# Fitting a minibinder to a phosphoesterase surface

An exposed phenylalanine dominated one side of this site on the target, a phosphoesterase. Hydrophobic residues and an arginine surrounded it, and beyond them lay loops offering backbone hydrogen bonds and a tryptophan. The binder was a 63-residue protein with three helices.

Target sequence: MKIGIISDTHDHMDNIRKALAVFKKHNVKKIIHAGDFVSPFTWRVFKEFEGEIYGVFGNNDGDRVLLKKMYGERIQPQIREFEIESKKFALMHEPQMLEALTLSGKFDIIVYGHMHEIDIRKLNNTLIINPGEACGWLYGKATAVILDLESLKPEVVSL

Starting binder: LKKTLTDEQDKQFFKLYEEHSRLNIHKGYVSYSKTSVFVAEKLGLPVSTVSAFVDYAFDKFSQ

A model of the two together, with the target as the first chain:
Amino acid sequence: MKIGIISDTHDHMDNIRKALAVFKKHNVKKIIHAGDFVSPFTWRVFKEFEGEIYGVFGNNDGDRVLLKKMYGERIQPQIREFEIESKKFALMHEPQMLEALTLSGKFDIIVYGHMHEIDIRKLNNTLIINPGEACGWLYGKATAVILDLESLKPEVVSL
Amino acid sequence: LKKTLTDEQDKQFFKLYEEHSRLNIHKGYVSYSKTSVFVAEKLGLPVSTVSAFVDYAFDKFSQ
């Protein structure tokens, strides 16, 4: 099973559409969004995704009540824990707890955002992923990640 | 709810909304009230006209 990992979309609707098209080509049915959507209007694009969305609020997500209204249970406060295909995930936006959660040994995969930079590391049997910024506006490189849950091999996709 | 923008202003609203998010990527959170002020200034419209359009758009897209 392949999953999509995306973060820091910052209302860049065209790049959200590009990411969803790439995910569709890889038969992705589950995506993780590490926060900074930003507006509730991003739902007009994300609602076209035929699958499950696991999201958390980021620091720029200022309309949390409206975001929650549009996204429902798909978006939650950080830190969010869940399982996909027997893999244990921790999902956050801001990485303040990243080191502590990694050292806990409880998680197979930790996903975070906020920094707008790609970070793919394995530490203490935990795979750490920041998919970079989908918007591409802070550092000029728009990215998302496709993760194969069988091999735990991530692929960085340019948007 | 009543659409308070012309079709051209509607297109401009969404472009300006996106621009405001881009301009504030470093500056903390973004909200519809801050963005409505920005859009109103750029389009030369009352903030209340833009805010009413936001309400209309959310109602339309929540269905």
């Amino acid at each position: 099973m392949k999953i999509g990992i995306i973060s820091d979309t910052h209302d860049h609707m065209d790049n959200i559409r590009k990411a969803l098209a790439v995910f569709k080509k890889h038969n992705v049915k589950k995506i993780i969004h590490a926060g900074d959507f930003v507006s509730p209007f991003t739902w007009r694009v994300f609602k076209e995704f035929e699958g499950e969305i696991y999201g958390v609020f980021g620091n720029n997500d200022g309309d949390r009540v409206l975001l929650k209204k549009m996204y429902g249970e798909r978006i939650q406060p950080q830190i969010r824990e869940f399982e996909i295909e027997s893999k244990k995930f921790a999902l956050m936006h801001e990485p303040q707890m990243l080191e502590a959660l990694t050292l806990s040994g409880k998680f197979d995969i930790i996903v975070y955002g906020h920094m707008h930079e790609i970070d793919i590391r394995k530490l203490n049997n935990t795979l750490i992923i920041n998919p970079g910024e989908a918007c591409g506006w802070l550092y000029g490189k728009a990215t998302a990640v496709i993760l194969d849950l069988e091999s735990l091999k991530p692929e960085v996709v340019s948007l | 709810l009543k659409k308070t923008l012309t079709d051209e202003q509607d297109k401009q609203f969404f472009k300006l909304y996106e621009e405001h998010s881009r301009l504030n990527i470093h500056k903390g959170y973004v909200s519809y009230s801050k963005t409505s002020v920005f859009v109103a200034e750029k389009l030369g419209l009352p903030v209340s006209t833009v805010s009413a359009f936001v309400d209309y758009a959310f109602d339309k897209f929540s269905q």

Every structure and binding outcome here is a prediction from a modeled interface, not a measurement. Each candidate was built from and compared with the working design, meaning the best one up to that point.

## The helices facing target Phe41 and Trp137

The first candidate changed glutamate 18 to arginine, alanine 57 to tryptophan and phenylalanine 58 to tryptophan, and predicted binding was reduced. On the binder's third helix, Ala57 and Phe58 had rested against target Phe41, while Glu18 on the first helix met target Asp11 and Trp137. Crowding was plausible, but no reliable pose emerged to show it.

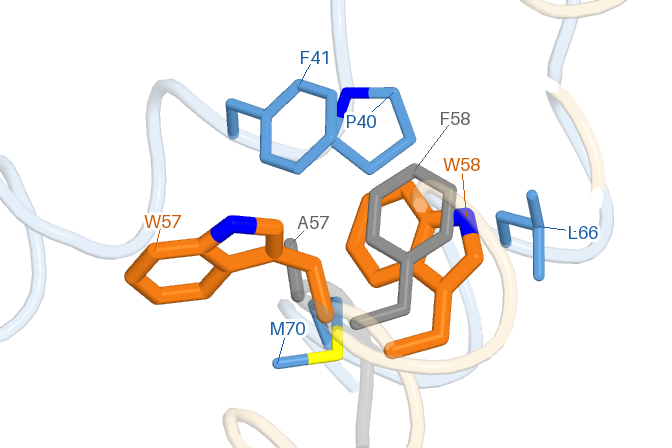
Alanine 57 and phenylalanine 58 to tryptophan near target Pro40, Phe41, Leu66 and Met70, with old side chains gray, new ones orange and target residues blue. In every panel, a dashed line is a polar contact in that particular model; the text follows the consensus of the predictions, so the two can differ.

Tyrosine 17 to arginine with phenylalanine 58 to leucine left predicted binding unchanged. The arginine, on the first helix, still met target Ser39 and Phe41 and added a salt bridge to Asp63. Leucine covered the same target patch of Pro40, Phe41, Leu66 and Met70, suggesting that a ring was dispensable there.

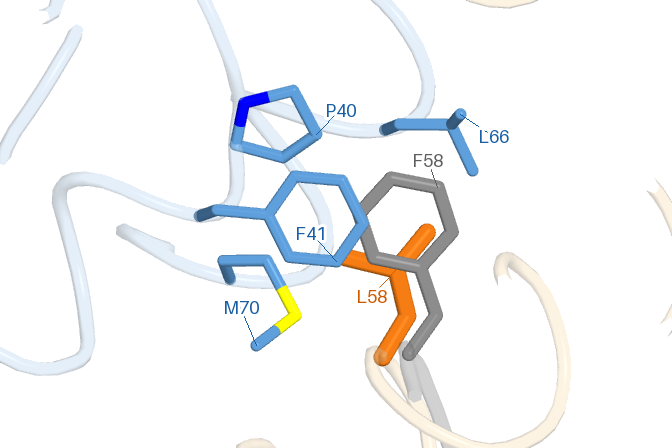
Phenylalanine 58 to leucine beside target Pro40, Phe41, Leu66 and Met70.

Glutamate 18 to aspartate, glycine 28 to alanine and tyrosine 29 to histidine were together computed to be strongly unfavorable. Binder positions 28 and 29 had lain in a loop alongside target Asn59, Asn60 and Gly62. A shorter acid or a less flexible loop might have been responsible, but the binder's placement was too uncertain to tell.

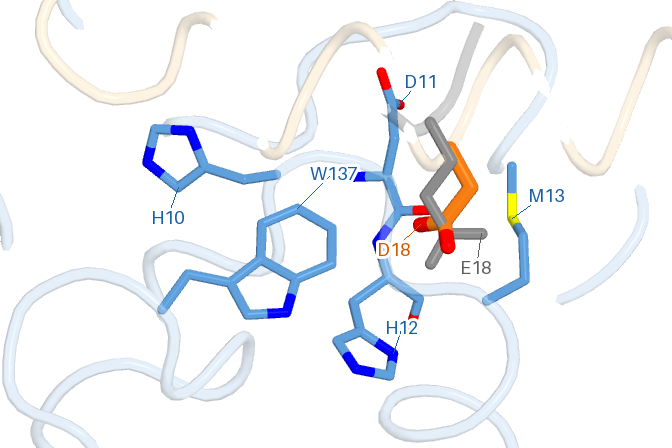
Glutamate 18 to aspartate near target Asp11 and Trp137.

Phenylalanine 14 to tryptophan, made alone, was computed to be neutral. Either ring reached from the first helix to target Phe41 and Arg44, so the larger one apparently fitted without adding much.

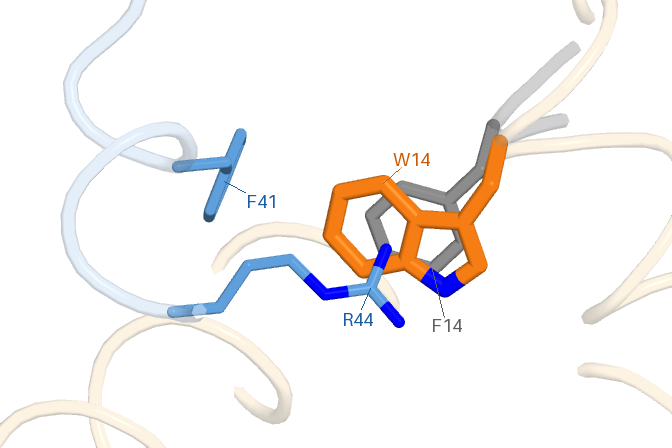
Phenylalanine 14 to tryptophan beside target Phe41 and Arg44.

Changing arginine 22 to glycine, tyrosine 29 to methionine and phenylalanine 61 to alanine reduced predicted binding. The arginine had leaned on target Trp137, and the phenylalanine on target Phe41 and Arg44. Without a dependable model, lost contact surface and a glycine-weakened helix remained only possible explanations.

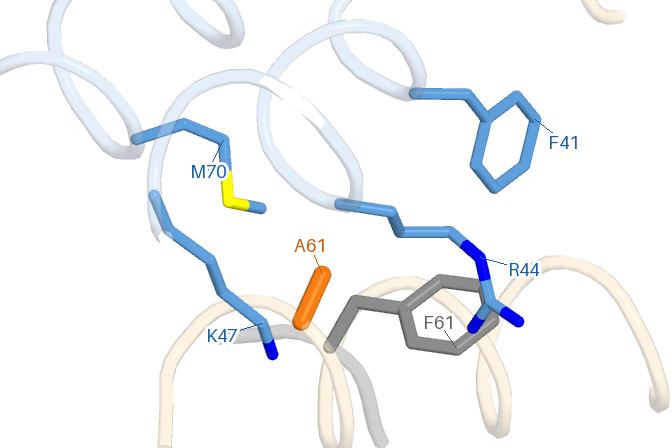
Phenylalanine 61 to alanine near target Phe41 and Arg44.

Arginine 22 to alanine, asparagine 24 to lysine and phenylalanine 58 to aspartate were computed to be unfavorable as a set. The complex could not be modeled confidently, though putting a charge on the hydrophobic patch once covered by binder Phe58 would be expected to cost binding.

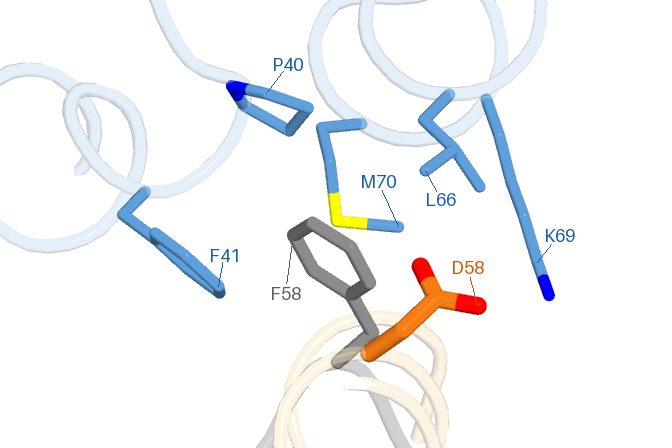
Phenylalanine 58 to aspartate near target Pro40, Phe41, Leu66 and Met70.

With glutamate 18 to histidine, arginine 22 to valine and serine 62 to tyrosine, predicted binding was greatly reduced. Both first-helix residues had contacted target Trp137, whereas the serine only grazed target Met70. Disturbed packing around the tryptophan was one possibility, but the new arrangement was unresolved.

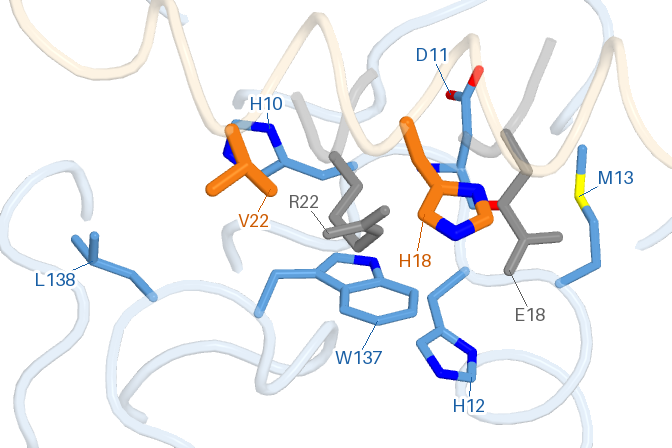
Glutamate 18 to histidine and arginine 22 to valine near target Asp11 and Trp137.

## The loop alongside target Asn60

Histidine 26 to glutamine with tyrosine 29 to proline greatly improved predicted binding, and both entered the working design. Glutamine kept the contact with target Leu138, and the backbones of binder residues 24, 26 and 28 gained hydrogen bonds to target Asn60. Proline only brushed the target, so it may have shaped the loop, although neither substitution was tested alone.

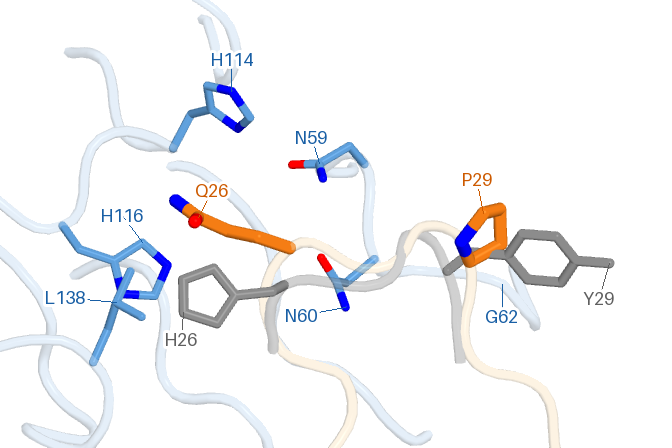
Histidine 26 to glutamine and tyrosine 29 to proline near target Asn60, Gly62 and Leu138.

Asparagine 24 to tyrosine reduced predicted binding. Binder residues 24 and 28 lost their backbone hydrogen bonds to target Asn60, although binder Ile25 gained one. A bulky ring at the end of the first helix seemed to shift the adjoining loop.

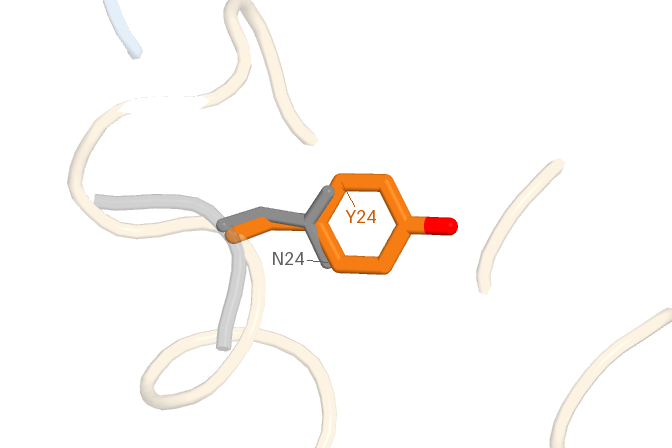
Asparagine 24 to tyrosine, with no target residue near enough to draw.

Valine 30 to threonine plus valine 54 to tryptophan was computed to be unfavorable. Threonine kept the backbone hydrogen bond to target Gly62 but lost the one to Asn60 and the contact with Val38, perhaps because its hydroxyl suited that nonpolar spot poorly. The tryptophan reached target Phe41 and Leu66, but its own effect was not isolated.

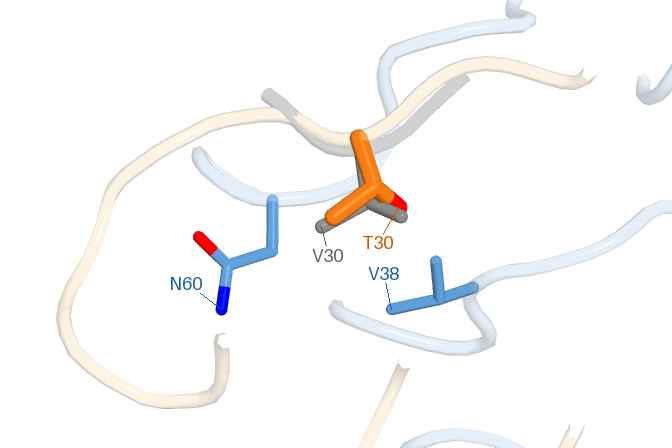
Valine 30 to threonine beside target Val38 and Asn60.

## The edges at target Arg44 and Leu138

Phenylalanine 14 to serine, glutamate 18 to aspartate and serine 62 to threonine sharply reduced predicted binding. This removed a ring from target Phe41 and Arg44, shortened the acid beside Trp137 and added a branch near Met70. No trustworthy pose was available to separate these effects.

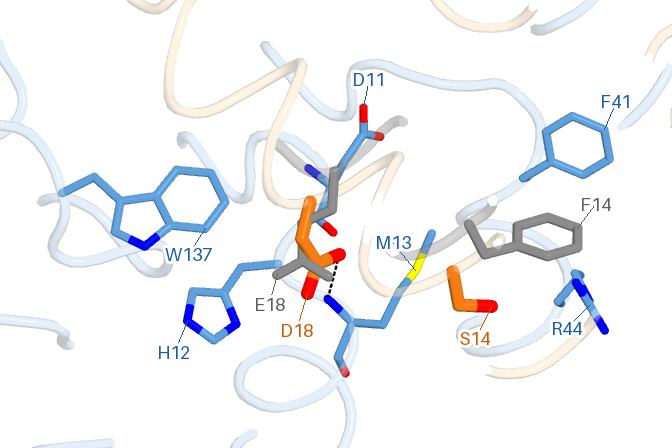
Phenylalanine 14 to serine and glutamate 18 to aspartate near target Phe41, Arg44 and Trp137.

Phenylalanine 61 to aspartate was computed to be favorable and was carried forward. The ring, near the end of the third helix, had touched target Phe41 and Arg44. Aspartate gave up the former and formed a salt bridge with the latter, suggesting that a complementary charge was worth more here than hydrophobic cover.

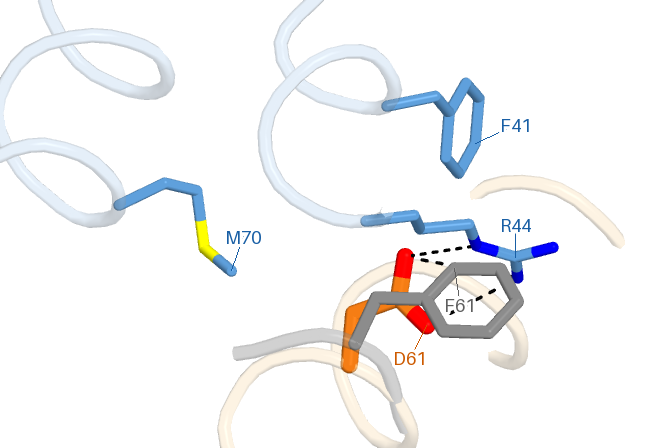
Phenylalanine 61 to aspartate beside target Phe41 and Arg44.

After glutamine 26 to histidine and serine 31 to threonine, predicted binding was unchanged. Histidine kept a hydrogen bond to the backbone of target His114 but lost the contacts with Asn60 and Leu138. Threonine sat more snugly against target Gly62 and Asp63, possibly compensating.

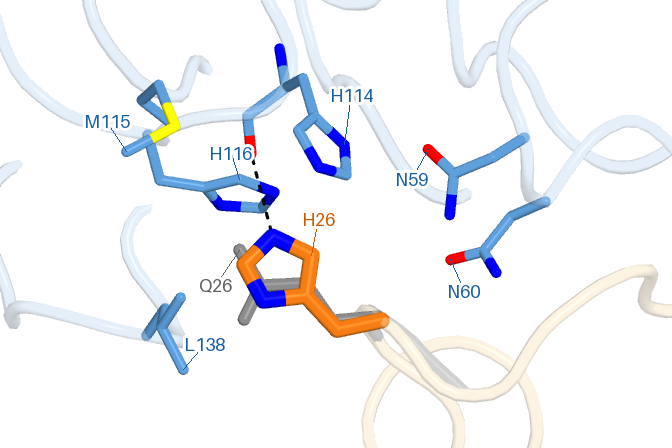
Glutamine 26 to histidine near target Asn60, His114 and Leu138.

Tyrosine 17 to alanine, arginine 22 to methionine and aspartate 61 to glutamate reduced predicted binding. Alanine no longer reached target Ser39 or Phe41, methionine still met Trp137, and glutamate moved the salt bridge from target Arg44 to Lys47. Either the missing ring or the redirected charge could have mattered.

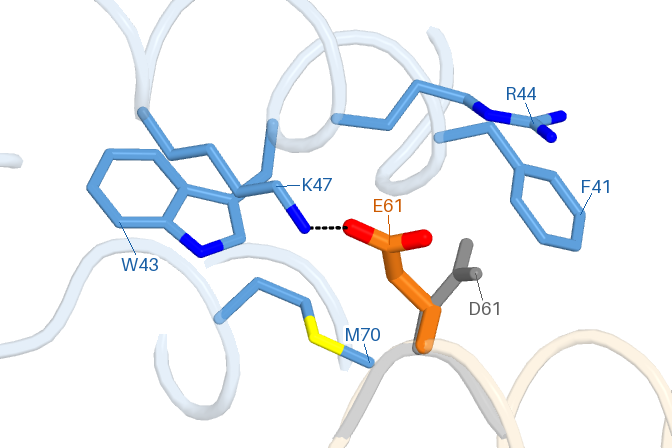
Aspartate 61 to glutamate near target Arg44 and Lys47.

Tyrosine 17 to leucine with glutamine 26 to histidine was computed to be neutral. Leucine preserved the packing against target Ser39 and Phe41 and also met Asp11. Histidine only skimmed target Asn59 and Asn60, hinting that the glutamine's contacts were not essential.

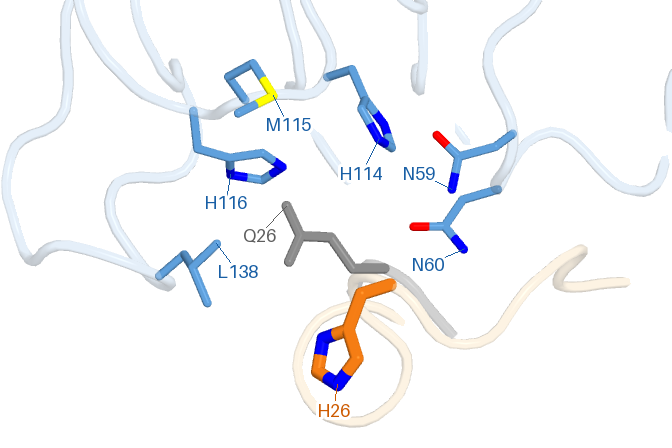
Glutamine 26 to histidine near target Asn59, Asn60 and Leu138.

The combination of phenylalanine 14 to histidine, phenylalanine 58 to lysine and aspartate 61 to isoleucine was computed to be highly unfavorable. Histidine and lysine both lost contact with target Phe41, and lysine retained only Leu66. Isoleucine reached target Phe41 but could not form the Arg44 salt bridge, so packing and charge pairing probably both suffered.

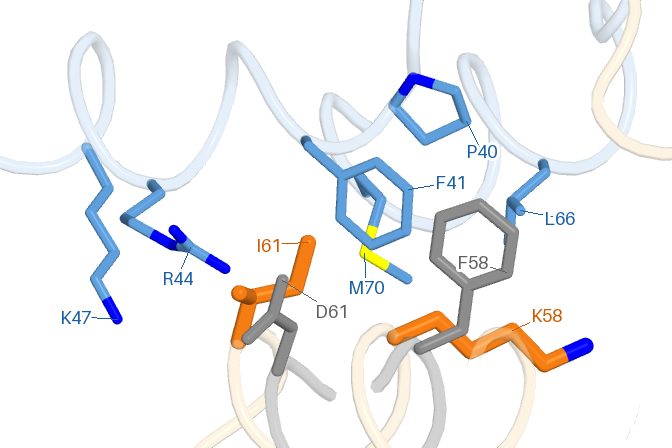
Phenylalanine 58 to lysine and aspartate 61 to isoleucine near target Phe41, Arg44 and Leu66.

## The surface around target Ser39, Pro40 and Asp63

Leucine 5 to isoleucine, tyrosine 17 to glutamine and serine 31 to threonine left predicted binding about the same. Binder position 5 had no persistent target contact either way. Glutamine traded the contact with target Phe41 for one with Asp11 and a hydrogen bond to Ser39, while threonine again met target Gly62 and Asp63.

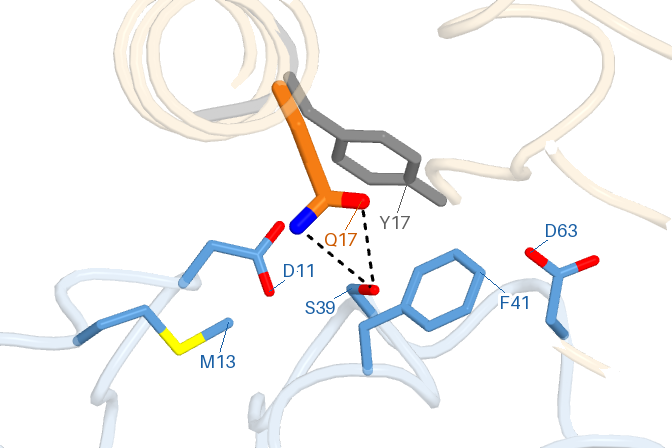
Tyrosine 17 to glutamine near target Asp11, Ser39 and Phe41.

Phenylalanine 14 to tryptophan, serine 31 to threonine and tyrosine 32 to leucine improved predicted binding, and all joined the working design. On the second helix, leucine settled against target Pro40 and Phe41, whereas tyrosine had faced Asp63 and Leu66; the backbone hydrogen bond to Asp63 survived. Binder Tyr17 also gained a hydrogen bond to target Asp11. The other two substitutions had appeared in neutral candidates, making leucine a plausible but unproven contributor.

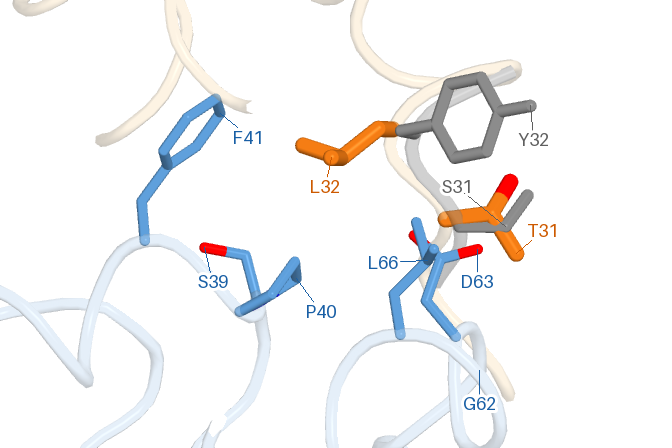
Serine 31 to threonine and tyrosine 32 to leucine near target Pro40, Phe41, Gly62 and Asp63.

With threonine 31 to histidine and phenylalanine 58 to tyrosine, predicted binding was unchanged, and neither was kept. Histidine hydrogen-bonded to target Asp63, and tyrosine to the backbone of target Leu66 while retaining most of the packing. The new bonds may only have repaid the cost of taking polar groups out of water.

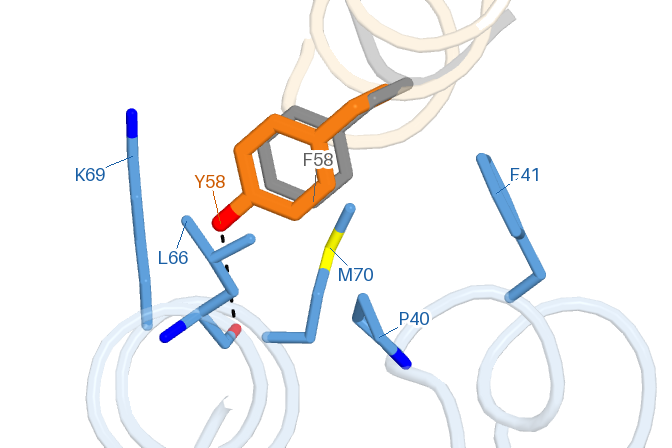
Phenylalanine 58 to tyrosine beside target Pro40, Phe41, Leu66 and Met70.

## The interface as a whole

The best design carried Trp14, Gln26, Pro29, Thr31, Leu32 and Asp61. Its interface was modeled confidently, and predicted binding was greatly improved over the start.

Final binder: LKKTLTDEQDKQFWKLYEEHSRLNIQKGPVTLSKTSVFVAEKLGLPVSTVSAFVDYAFDKDSQ

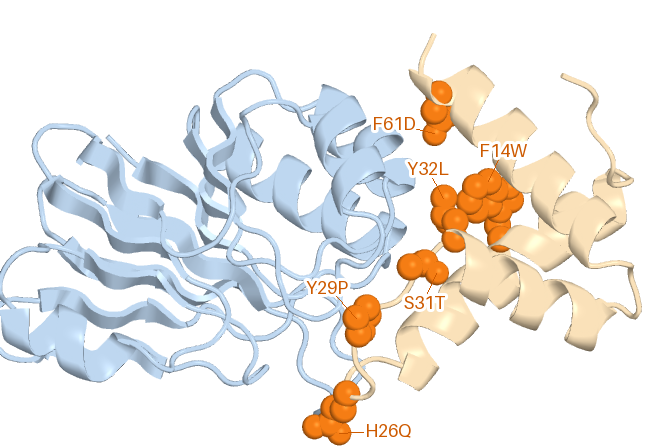
The final complex, with the target pale blue, the binder pale orange and side chains that differ from the start as orange spheres.

The predictions favored surrounding target Phe41 with hydrophobic binder side chains: an aromatic at 14, phenylalanine, leucine or tyrosine at 58, and probably leucine at 32. Binder position 17 tolerated varied side chains long enough to reach target Ser39. Aspartate at binder position 61, paired with target Arg44, was the only gain traced to a single substitution.

Along target Asn60 and Gly62, the models favored a binder loop that offered backbone hydrogen bonds, with Asn24, the Gln26 and Pro29 pair, and a nonpolar Val30. They argued against tyrosine at 24. Less certainly, since these came in combinations, they also argued against a charge at 58, small or polar residues at 14, alanine at 17, added tryptophans on the third helix, and replacing binder Glu18 or Arg22 beside target Trp137.